Nanobody substitutions against an Aspergillus ABM domain-containing protein

The target was the ABM domain-containing protein from Aspergillus subgen. Circumdati.

Target sequence: MYRSPWIDCMEENRFTMAPIHLIATLRPAAGKEQLLREVLRQTVDRVADIEIGCLTFLLTETRGDDVVVVFKVIERWLNLEALEQHHGRDWLQQMYQTFKDNELLDGTERIEHLTLIAGFVAR

Starting nanobody, numbered sequentially along the chain: QVQLVESGGGLVQAGGSLRLSCAASGRLFILQVIAWFRQAPGKEREFVAAVGRFGSTEYADSVKGRFTISRDNAKNTVFLQMNSLKPEDTAVYYCAASESSMLQGKPRDYDYWGQGTQVTVSS

Structure prediction before any mutation:
């Protein structure tokens, strides 16, 4: 009996069935704050509409001193498969192309993968 | 963390071919983009090619049509096939990796780096 690579991948990912936590940080280029905010908000809407394996997807912003807004996207994914499906979405790749074509970022997107130690999501 | 090890460099005659390999180890699921950069003596490190996890690619203009980047996710290895080599391709070639899905061309956008492999093209 042939075992498909997908079946083997699922069995090998047993230790990664716990939710995956990450934060993405995006620094808008000068003068691109509103356009970047709008593009990111549209991505939030698509994740909410399409991706059942996304547990949390929060677009937030912080103010530094008096100079620059910074966007942080707080993400929780059901498992590695859900996150990999997210990364393969054509509209997500289109979002990244939009960042490049319109020079929306100062630098690149920074990703921090986090290990949950303690907490809760909702009461 | 992530480690990257390049191999396959060497001496080759102009018009010849070489295939470089970049083997990745460690927390591989966090790596989205793997790229090749090169640095000739007295010059800054320059972008050569990048490949995303799902097959998207980007090439520097100077290597388009001659170099092909590819990725074998099952073996956690990225290859750079270099054909029609010219003396100007002589450089130390570096593998780099990013947690962002953006196909970026600047060294500062890459989180992880290998030690480099020398490519020398003689006339």
């Amino acid at each position: 009996m042939y075992r498909s690579p997908w079946i083997d991948c699922m069995e090998e990912n047993r230790f990664t069935m716990a939710p995956i936590h990450l934060i993405a940080t995006l620094r808008p280029a000068a003068g691109k704050e509103q356009l970047l905010r709008e593009v990111l908000r549209q991505t939030v809407d698509r994740v909410a509409d399409i991706e059942i394996g996304c547990l949390t997807f929060l677009l937030t912003e912080t103010r530094g001193d008096d100079v620059v807004v910074v966007f942080k996207v707080i993400e929780r994914w059901l498992n590695l498969e859900a996150l990999e499906q997210h990364h393969g979405r054509d509209w997500l790749q289109q979002m990244y192309q939009t960042f490049k074509d319109n020079e929306l970022l100062d630098g690149t997107e920074r990703i921090e993968h986090l290990t949950l130690i303690a907490g809760f999501v909702a009461r | 963390q992530v480690q990257l090890v390049e191999s396959g460099g060497g001496l080759v005659q102009a018009g010849g071919s070489l295939r470089l390999s970049c083997a990745a180890s460690g927390r591989l699921f966090i790596l989205q983009v793997i790229a090749w950069f090169r640095q000739a003596p007295g010059k800054e490190r320059e972008f050569v090619a990048a490949v995303g996890r799902f097959g998207s690619t980007e090439y520097a203009d100077s290597v388009k049509g001659r170099f092909t980047i590819s990725r074998d996710n099952a073996k956690n290895t990225v290859f750079l096939q270099m054909n029609s080599l010219k003396p100007e391709d002589t450089a130390v070639y570096y593998c780099a990796a990013s947690e962002s899905s953006m196909l970026q061309g600047k060294p500062r956008d890459y989180d992880y780096w290998g030690q480099g492999t020398q490519v020398t093209v003689s006339s």

All structures and effects on binding described here were computed from a model's assessment of the interface, and none was measured.

Round 1 introduced Arg27Gln/Phe29Leu/Gln32Tyr into the binder's CDR1, and the modelled interface deteriorated. Neither this variant nor the starting design could be placed reliably on the target, so contacts offered no explanation. The starting design remained the reference, the best design so far and the basis for the next substitutions.

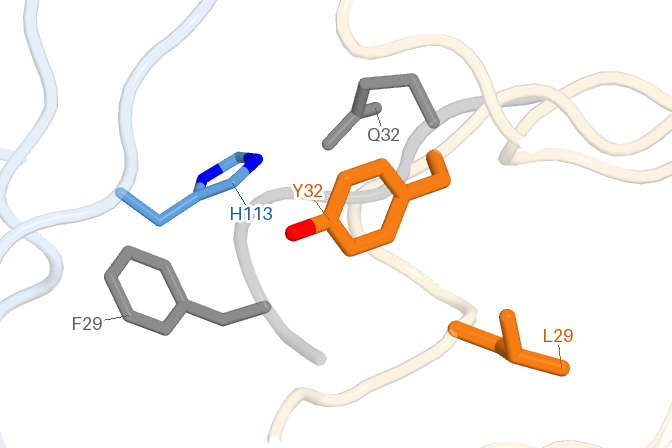
Phe29Leu/Gln32Tyr near target His113, with the earlier binder overlaid on the new pose, old side chains gray, new ones orange and target residues blue. The close-ups each come from a single predicted structure, whose polar contacts are dashed; the description keeps to bonds found in a majority of the models.

In round 2, Phe54Tyr/Ser101Tyr/Leu103Phe also made the modelled interface worse. The new aromatic side chains, one in CDR2 and two in CDR3, left the binding mode unresolved.

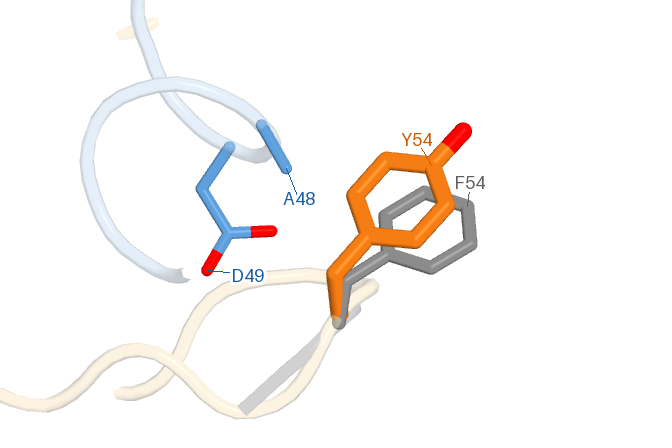
Phe54Tyr near target Ala48 and Asp49, with the earlier binder overlaid on the new pose.

With Arg53Phe/Ser101Ala in round 3, the modelled interface deteriorated again. The pair removed a charge from CDR2 and a hydroxyl from CDR3 without producing a dependable pose.

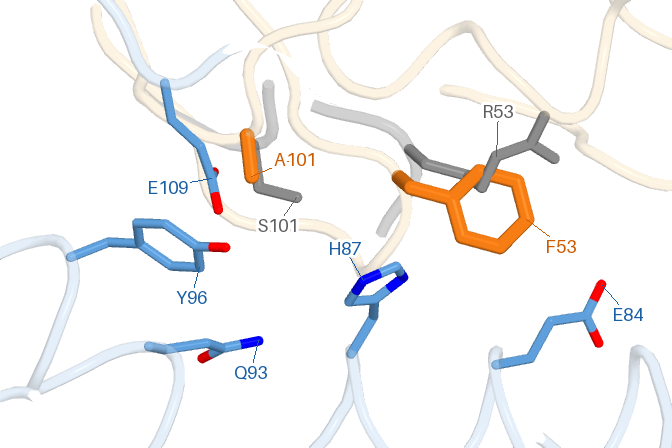
Arg53Phe/Ser101Ala with target Glu84, His87, Gln93, Tyr96 and Glu109.

Round 4 tested Ser100Ile/Leu103Phe, which worsened the modelled interface. A bulkier, more hydrophobic CDR3 did not settle the binder on a site.

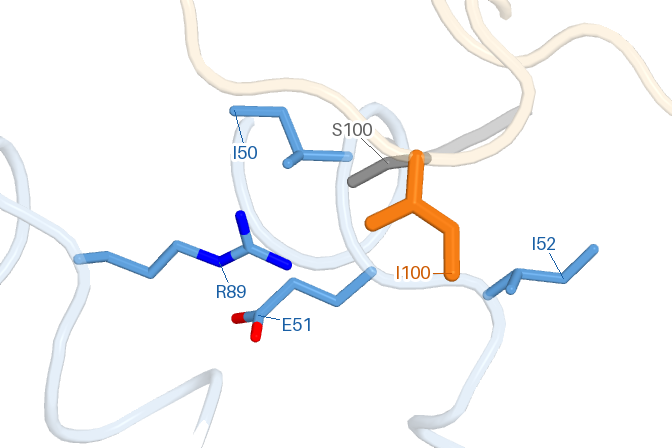
Ser100Ile near target Ile50, Glu51, Ile52 and Arg89, with the earlier binder overlaid on the new pose.

Arg53His/Arg108Leu followed in round 5, and the modelled interface deteriorated. CDR2 and CDR3 each lost an arginine, but the placement was too uncertain to interpret. The reference was still the starting design.

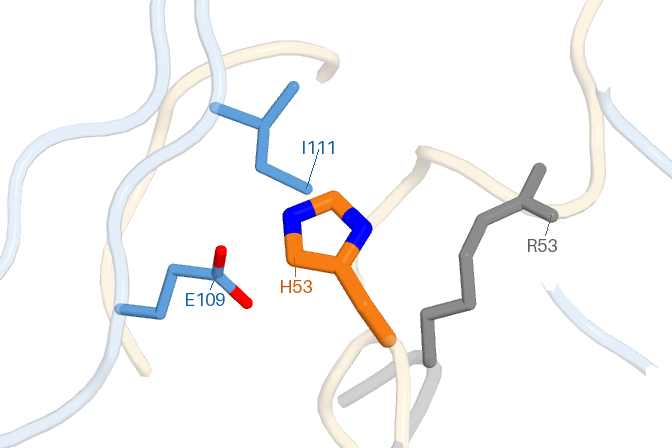
Arg53His near target Glu109 and Ile111, with the earlier binder overlaid on the new pose.

In round 6, Phe54Ala/Ser101Ala improved the modelled interface and became the reference. The binder now had a credible pose, with Ala54 in CDR2 grazing target His87 and Ala101 in CDR3 resting against target Tyr96. Removing a large ring may have let CDR2 approach the helical surface, while a methyl group plausibly suited the tyrosine ring. Neither substitution was tested alone, and Ser101Ala had been part of a losing pair in round 3.

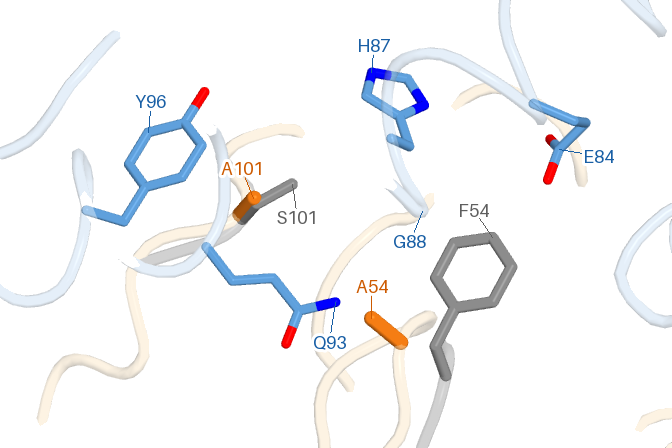
Phe54Ala/Ser101Ala with target Glu84, His87, Gly88, Gln93 and Tyr96.

Round 7 made the single CDR3 substitution Glu99Asn, and the modelled interface deteriorated. Glu99 had lain against target Ile111 and hydrogen-bonded to target His113, both strand residues. With asparagine the pose became uncertain, perhaps because the shorter, neutral side chain could not hold the strand in this version of the binder.

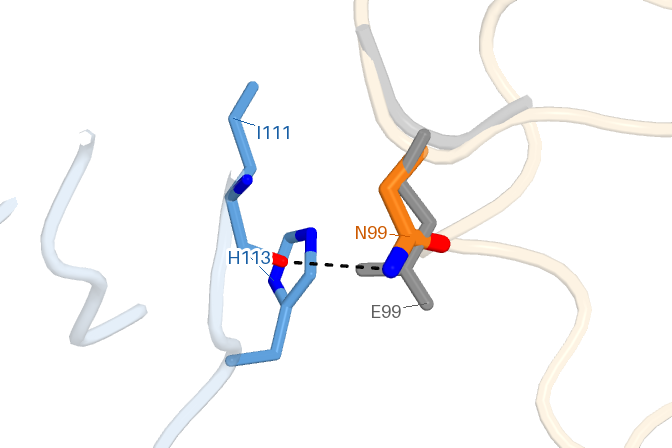
Glu99Asn with target Ile111 and His113.

Gln32Arg/Ile34Met, in round 8, caused a large deterioration of the modelled interface. In the reference's CDR1, Gln32 had packed against target His87 and hydrogen-bonded to it, while Ile34 had touched target Trp6. The variant had no reliable placement. Longer side chains may have crowded this patch, though the two effects could not be separated.

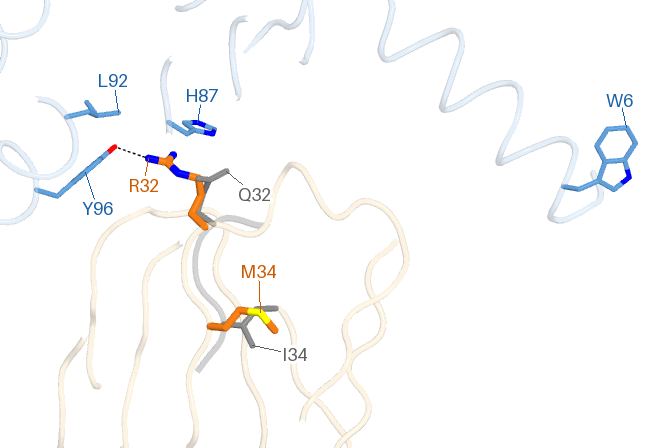
Gln32Arg/Ile34Met with target Trp6, His87, Leu92 and Tyr96.

When round 9 tested Arg53Phe alone, the modelled interface deteriorated sharply. Binder Arg53 had lain against target Trp6 and Glu84, forming a salt bridge with the glutamate. Phenylalanine offers packing surface but no charge, which probably explained why the pose was no longer well defined. The same substitution may have held back round 3.

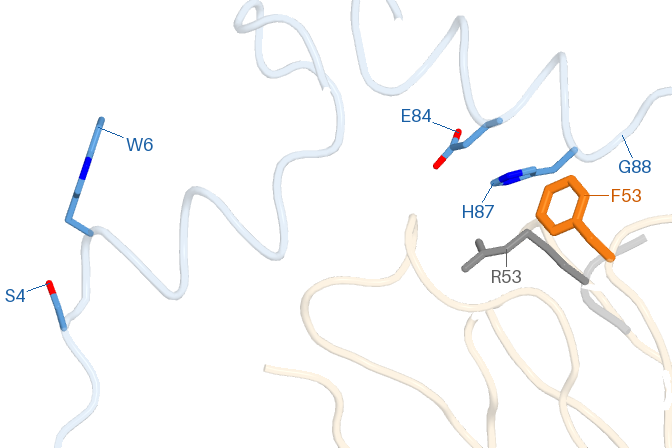
Arg53Phe with target Ser4, Trp6, Glu84, His87 and Gly88.

Round 10 brought Gln104His into CDR3 and left the modelled interface much worse. Gln104 had hydrogen-bonded to the backbone of target Gly107 and packed against the neighbouring Thr108. The variant could not be placed with confidence, suggesting that a rigid ring fitted poorly beside this target loop.

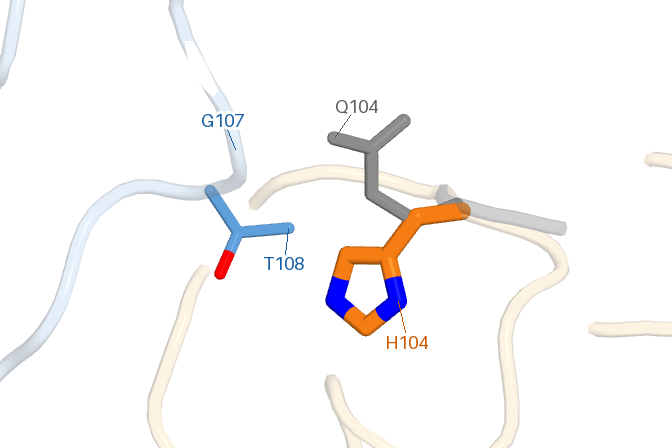
Gln104His with target Gly107 and Thr108.

Under Phe29Thr/Arg53Lys/Glu99Tyr in round 11, the modelled interface deteriorated. Each substitution altered a contact: binder Phe29 had met target Leu80, Arg53 had met target Trp6 and Glu84, and Glu99 had met target Ile111 and His113. Lysine kept the positive charge, yet the pose became unreliable, and no single change could be blamed.

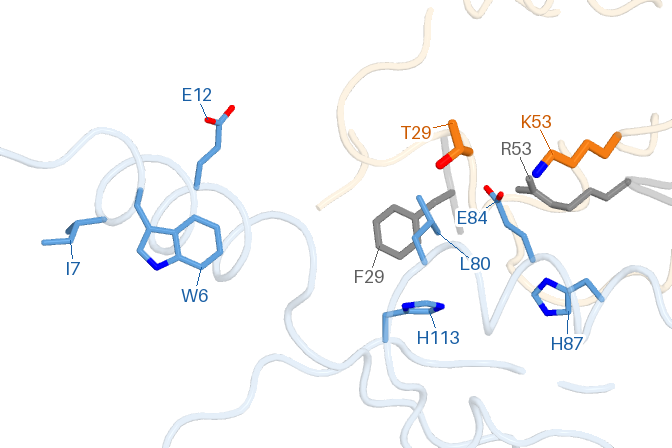
Phe29Thr/Arg53Lys with target Trp6, Ile7, Glu12, Leu80, Glu84, His87 and His113.

Round 12 combined Ile30Ser/Gly52Ala/Gln104Gly, and the modelled interface improved, giving a new reference. Binder Ser30 kept the contact that isoleucine had made with target His113, and position 52 had no consistent target contact before or after. Gly104 gave up the hydrogen bond to target Gly107 and only brushed target Thr108.

The pose also shifted. Binder Phe29 gained packing against target His113, Ser100 a hydrogen bond to the backbone of target Glu109, and Met102 packing against target Lys100. Glycine may have let CDR3 rearrange in a way that histidine had not, although the gain belonged to all three substitutions together.

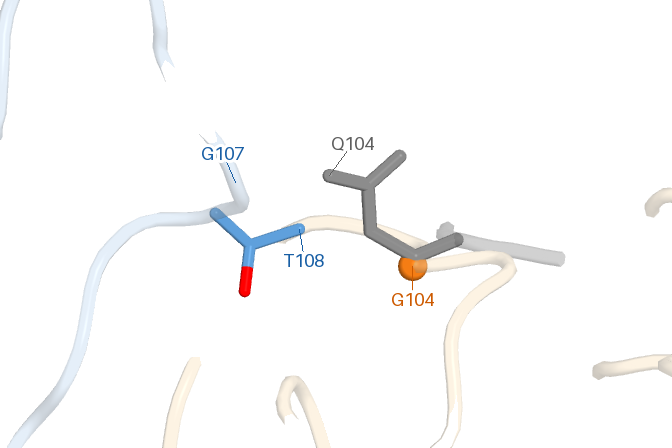
Gln104Gly with target Gly107 and Thr108.

In round 13, Leu28Ile/Asp109Pro made the modelled interface deteriorate greatly. Binder Leu28 had lacked a stable target contact, whereas Asp109 in CDR3 had packed against target Thr108 and hydrogen-bonded to it. Proline removes the carboxylate and restricts the backbone, making it the likelier, though unproven, reason that the pose became uncertain.

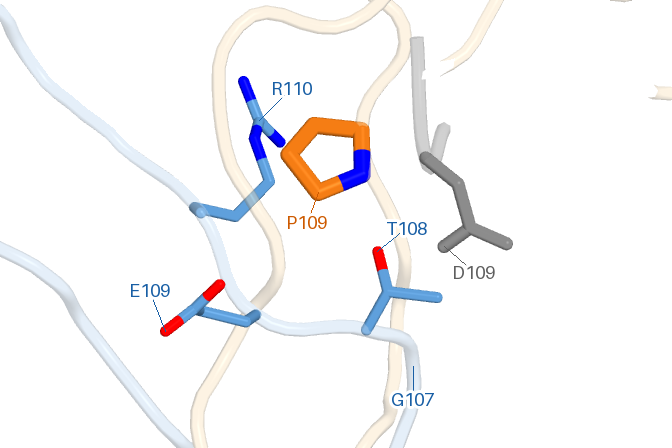
Asp109Pro near target Gly107, Thr108, Glu109 and Arg110, with the variant overlaid on the earlier pose.

Gln32Gly/Ser56Asn came in round 14, and the modelled interface improved greatly. Binder Gly32 lost glutamine's hydrogen bond and kept only a glancing contact with target His87, but binder Ser30 now hydrogen-bonded to that histidine and packed against target Leu83. In CDR2, Asn56 settled against target Gln93, which serine had hardly reached, and Arg53 gained packing against target Glu84.

Binder Phe29 lost its contact with target Leu80, and Ser100 its bond to the backbone of target Glu109. Less bulk at position 32 and more reach at 56 may together have seated the binder better on the helical surface. Both were carried into the reference.

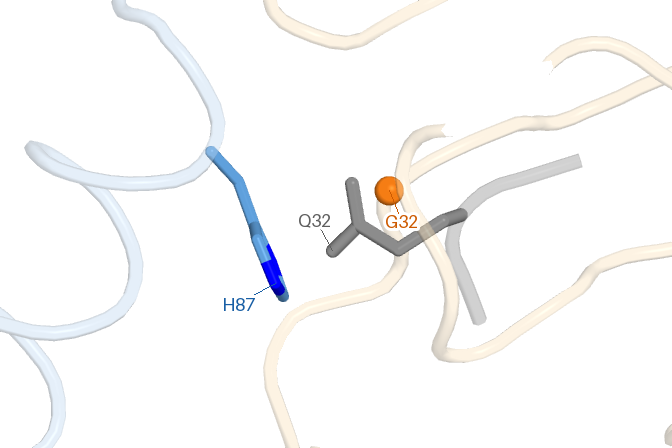
Gln32Gly with target His87.

Round 15 tried Phe29Met, and the modelled interface deteriorated. The binder's phenyl ring had rested on target His113, whereas methionine found no lasting contact. A new hydrogen bond from binder Asn56 to target Gln93 and a salt bridge from binder Arg108 to target Asp106 apparently did not make up for the lost ring packing.

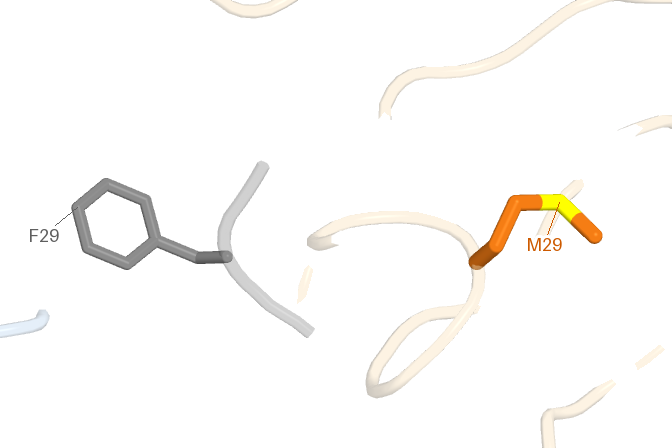
Phe29Met with the earlier binder overlaid on the new pose and no target residue close enough to draw.

With Phe29Tyr/Ser30Thr/Ala54Leu in round 16, the modelled interface deteriorated severely. Binder Tyr29 still met target His113 and Leu54 still met target Gly88. Thr30, however, only grazed target His113, losing serine's packing against target Leu83 and His87 and its hydrogen bond to the latter. Also gone were the packing of binder Arg53 on target His87, that of Asn56 on target Gln93, and a backbone hydrogen bond from Asp109 to target Arg110. Added bulk at 30 or 54 may have displaced the binder, but neither was isolated.

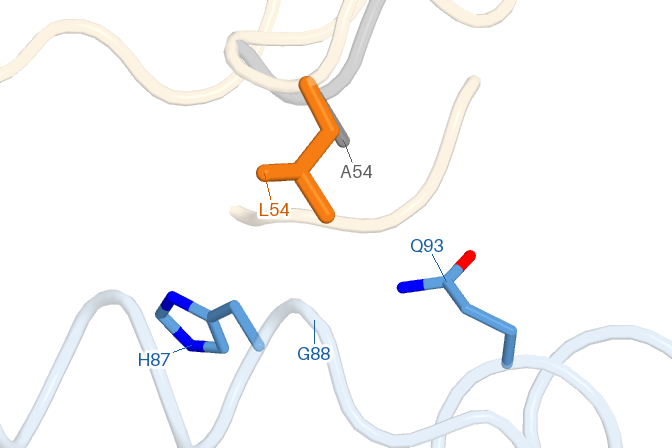
Ala54Leu near target His87, Gly88 and Gln93, with the earlier binder overlaid on the new pose.

Round 17 repeated Glu99Asn, now on the round 14 reference, and the modelled interface improved. Asn99 kept the packing against target Ile111 and His113 but exchanged the hydrogen bond to the histidine for one to the backbone of target Ile111. Binder Ser100 gained packing against the same isoleucine. An amide can both donate and accept hydrogen bonds, which suits an exposed strand backbone. Since this substitution had lost in round 7, the intervening changes had presumably brought the strand within its reach. This time it was kept.

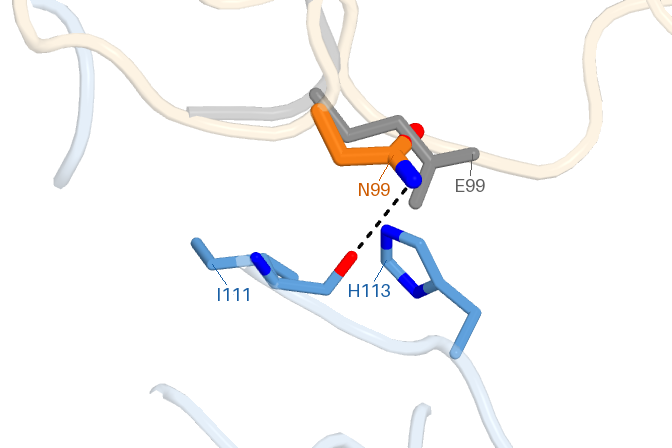
Glu99Asn with target Ile111 and His113.

The round 17 design was the best overall, with a confidently modelled interface that was greatly improved over the start. It carried Ile30Ser/Gln32Gly/Gly52Ala/Phe54Ala/Ser56Asn/Glu99Asn/Ser101Ala/Gln104Gly.

Final sequence: QVQLVESGGGLVQAGGSLRLSCAASGRLFSLGVIAWFRQAPGKEREFVAAVARAGNTEYADSVKGRFTISRDNAKNTVFLQMNSLKPEDTAVYYCAASNSAMLGGKPRDYDYWGQGTQVTVSS

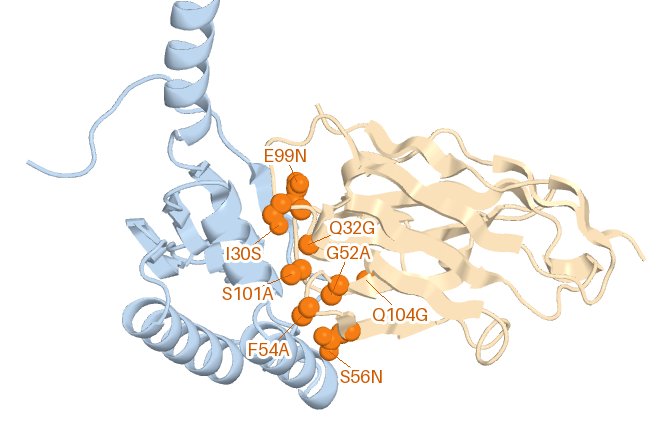
The final complex, with the target pale blue, the binder pale orange and side chains that differ from the start as orange spheres.

On the target's helical surface, the predictions favored positive charge beside Glu84, supplied by binder Arg27 and Arg53, and compact residues nearby. These were Ser30 against target Leu83 and His87, Gly32 leaving room, Ala54 against target Gly88, Asn56 against target Gln93, and Ala101 against target His87 and Tyr96. Support for these compact residues came from combined substitutions. At the target's strand, the predictions favored an aromatic ring at binder position 29 against target His113 and, once the pose suited it, a short amide at 99 bonding to the backbone of target Ile111.

Unchanged residues carried much of the remaining modelled interface. The binder's hydrophobic Met102 lay among target Tyr96, Phe99, Lys100, Leu105, Thr108 and Glu109. Binder Glu58 and Asp111 formed salt bridges with target Lys100 and Arg110, respectively, while binder Ser100 and Asp109 hydrogen-bonded to target Glu109 and Thr108. In the binder, the predictions disfavored phenylalanine at 53, methionine at 29 and histidine at 104, and, on evidence from combinations only, proline at 109 and added bulk at 30, 32 or 54.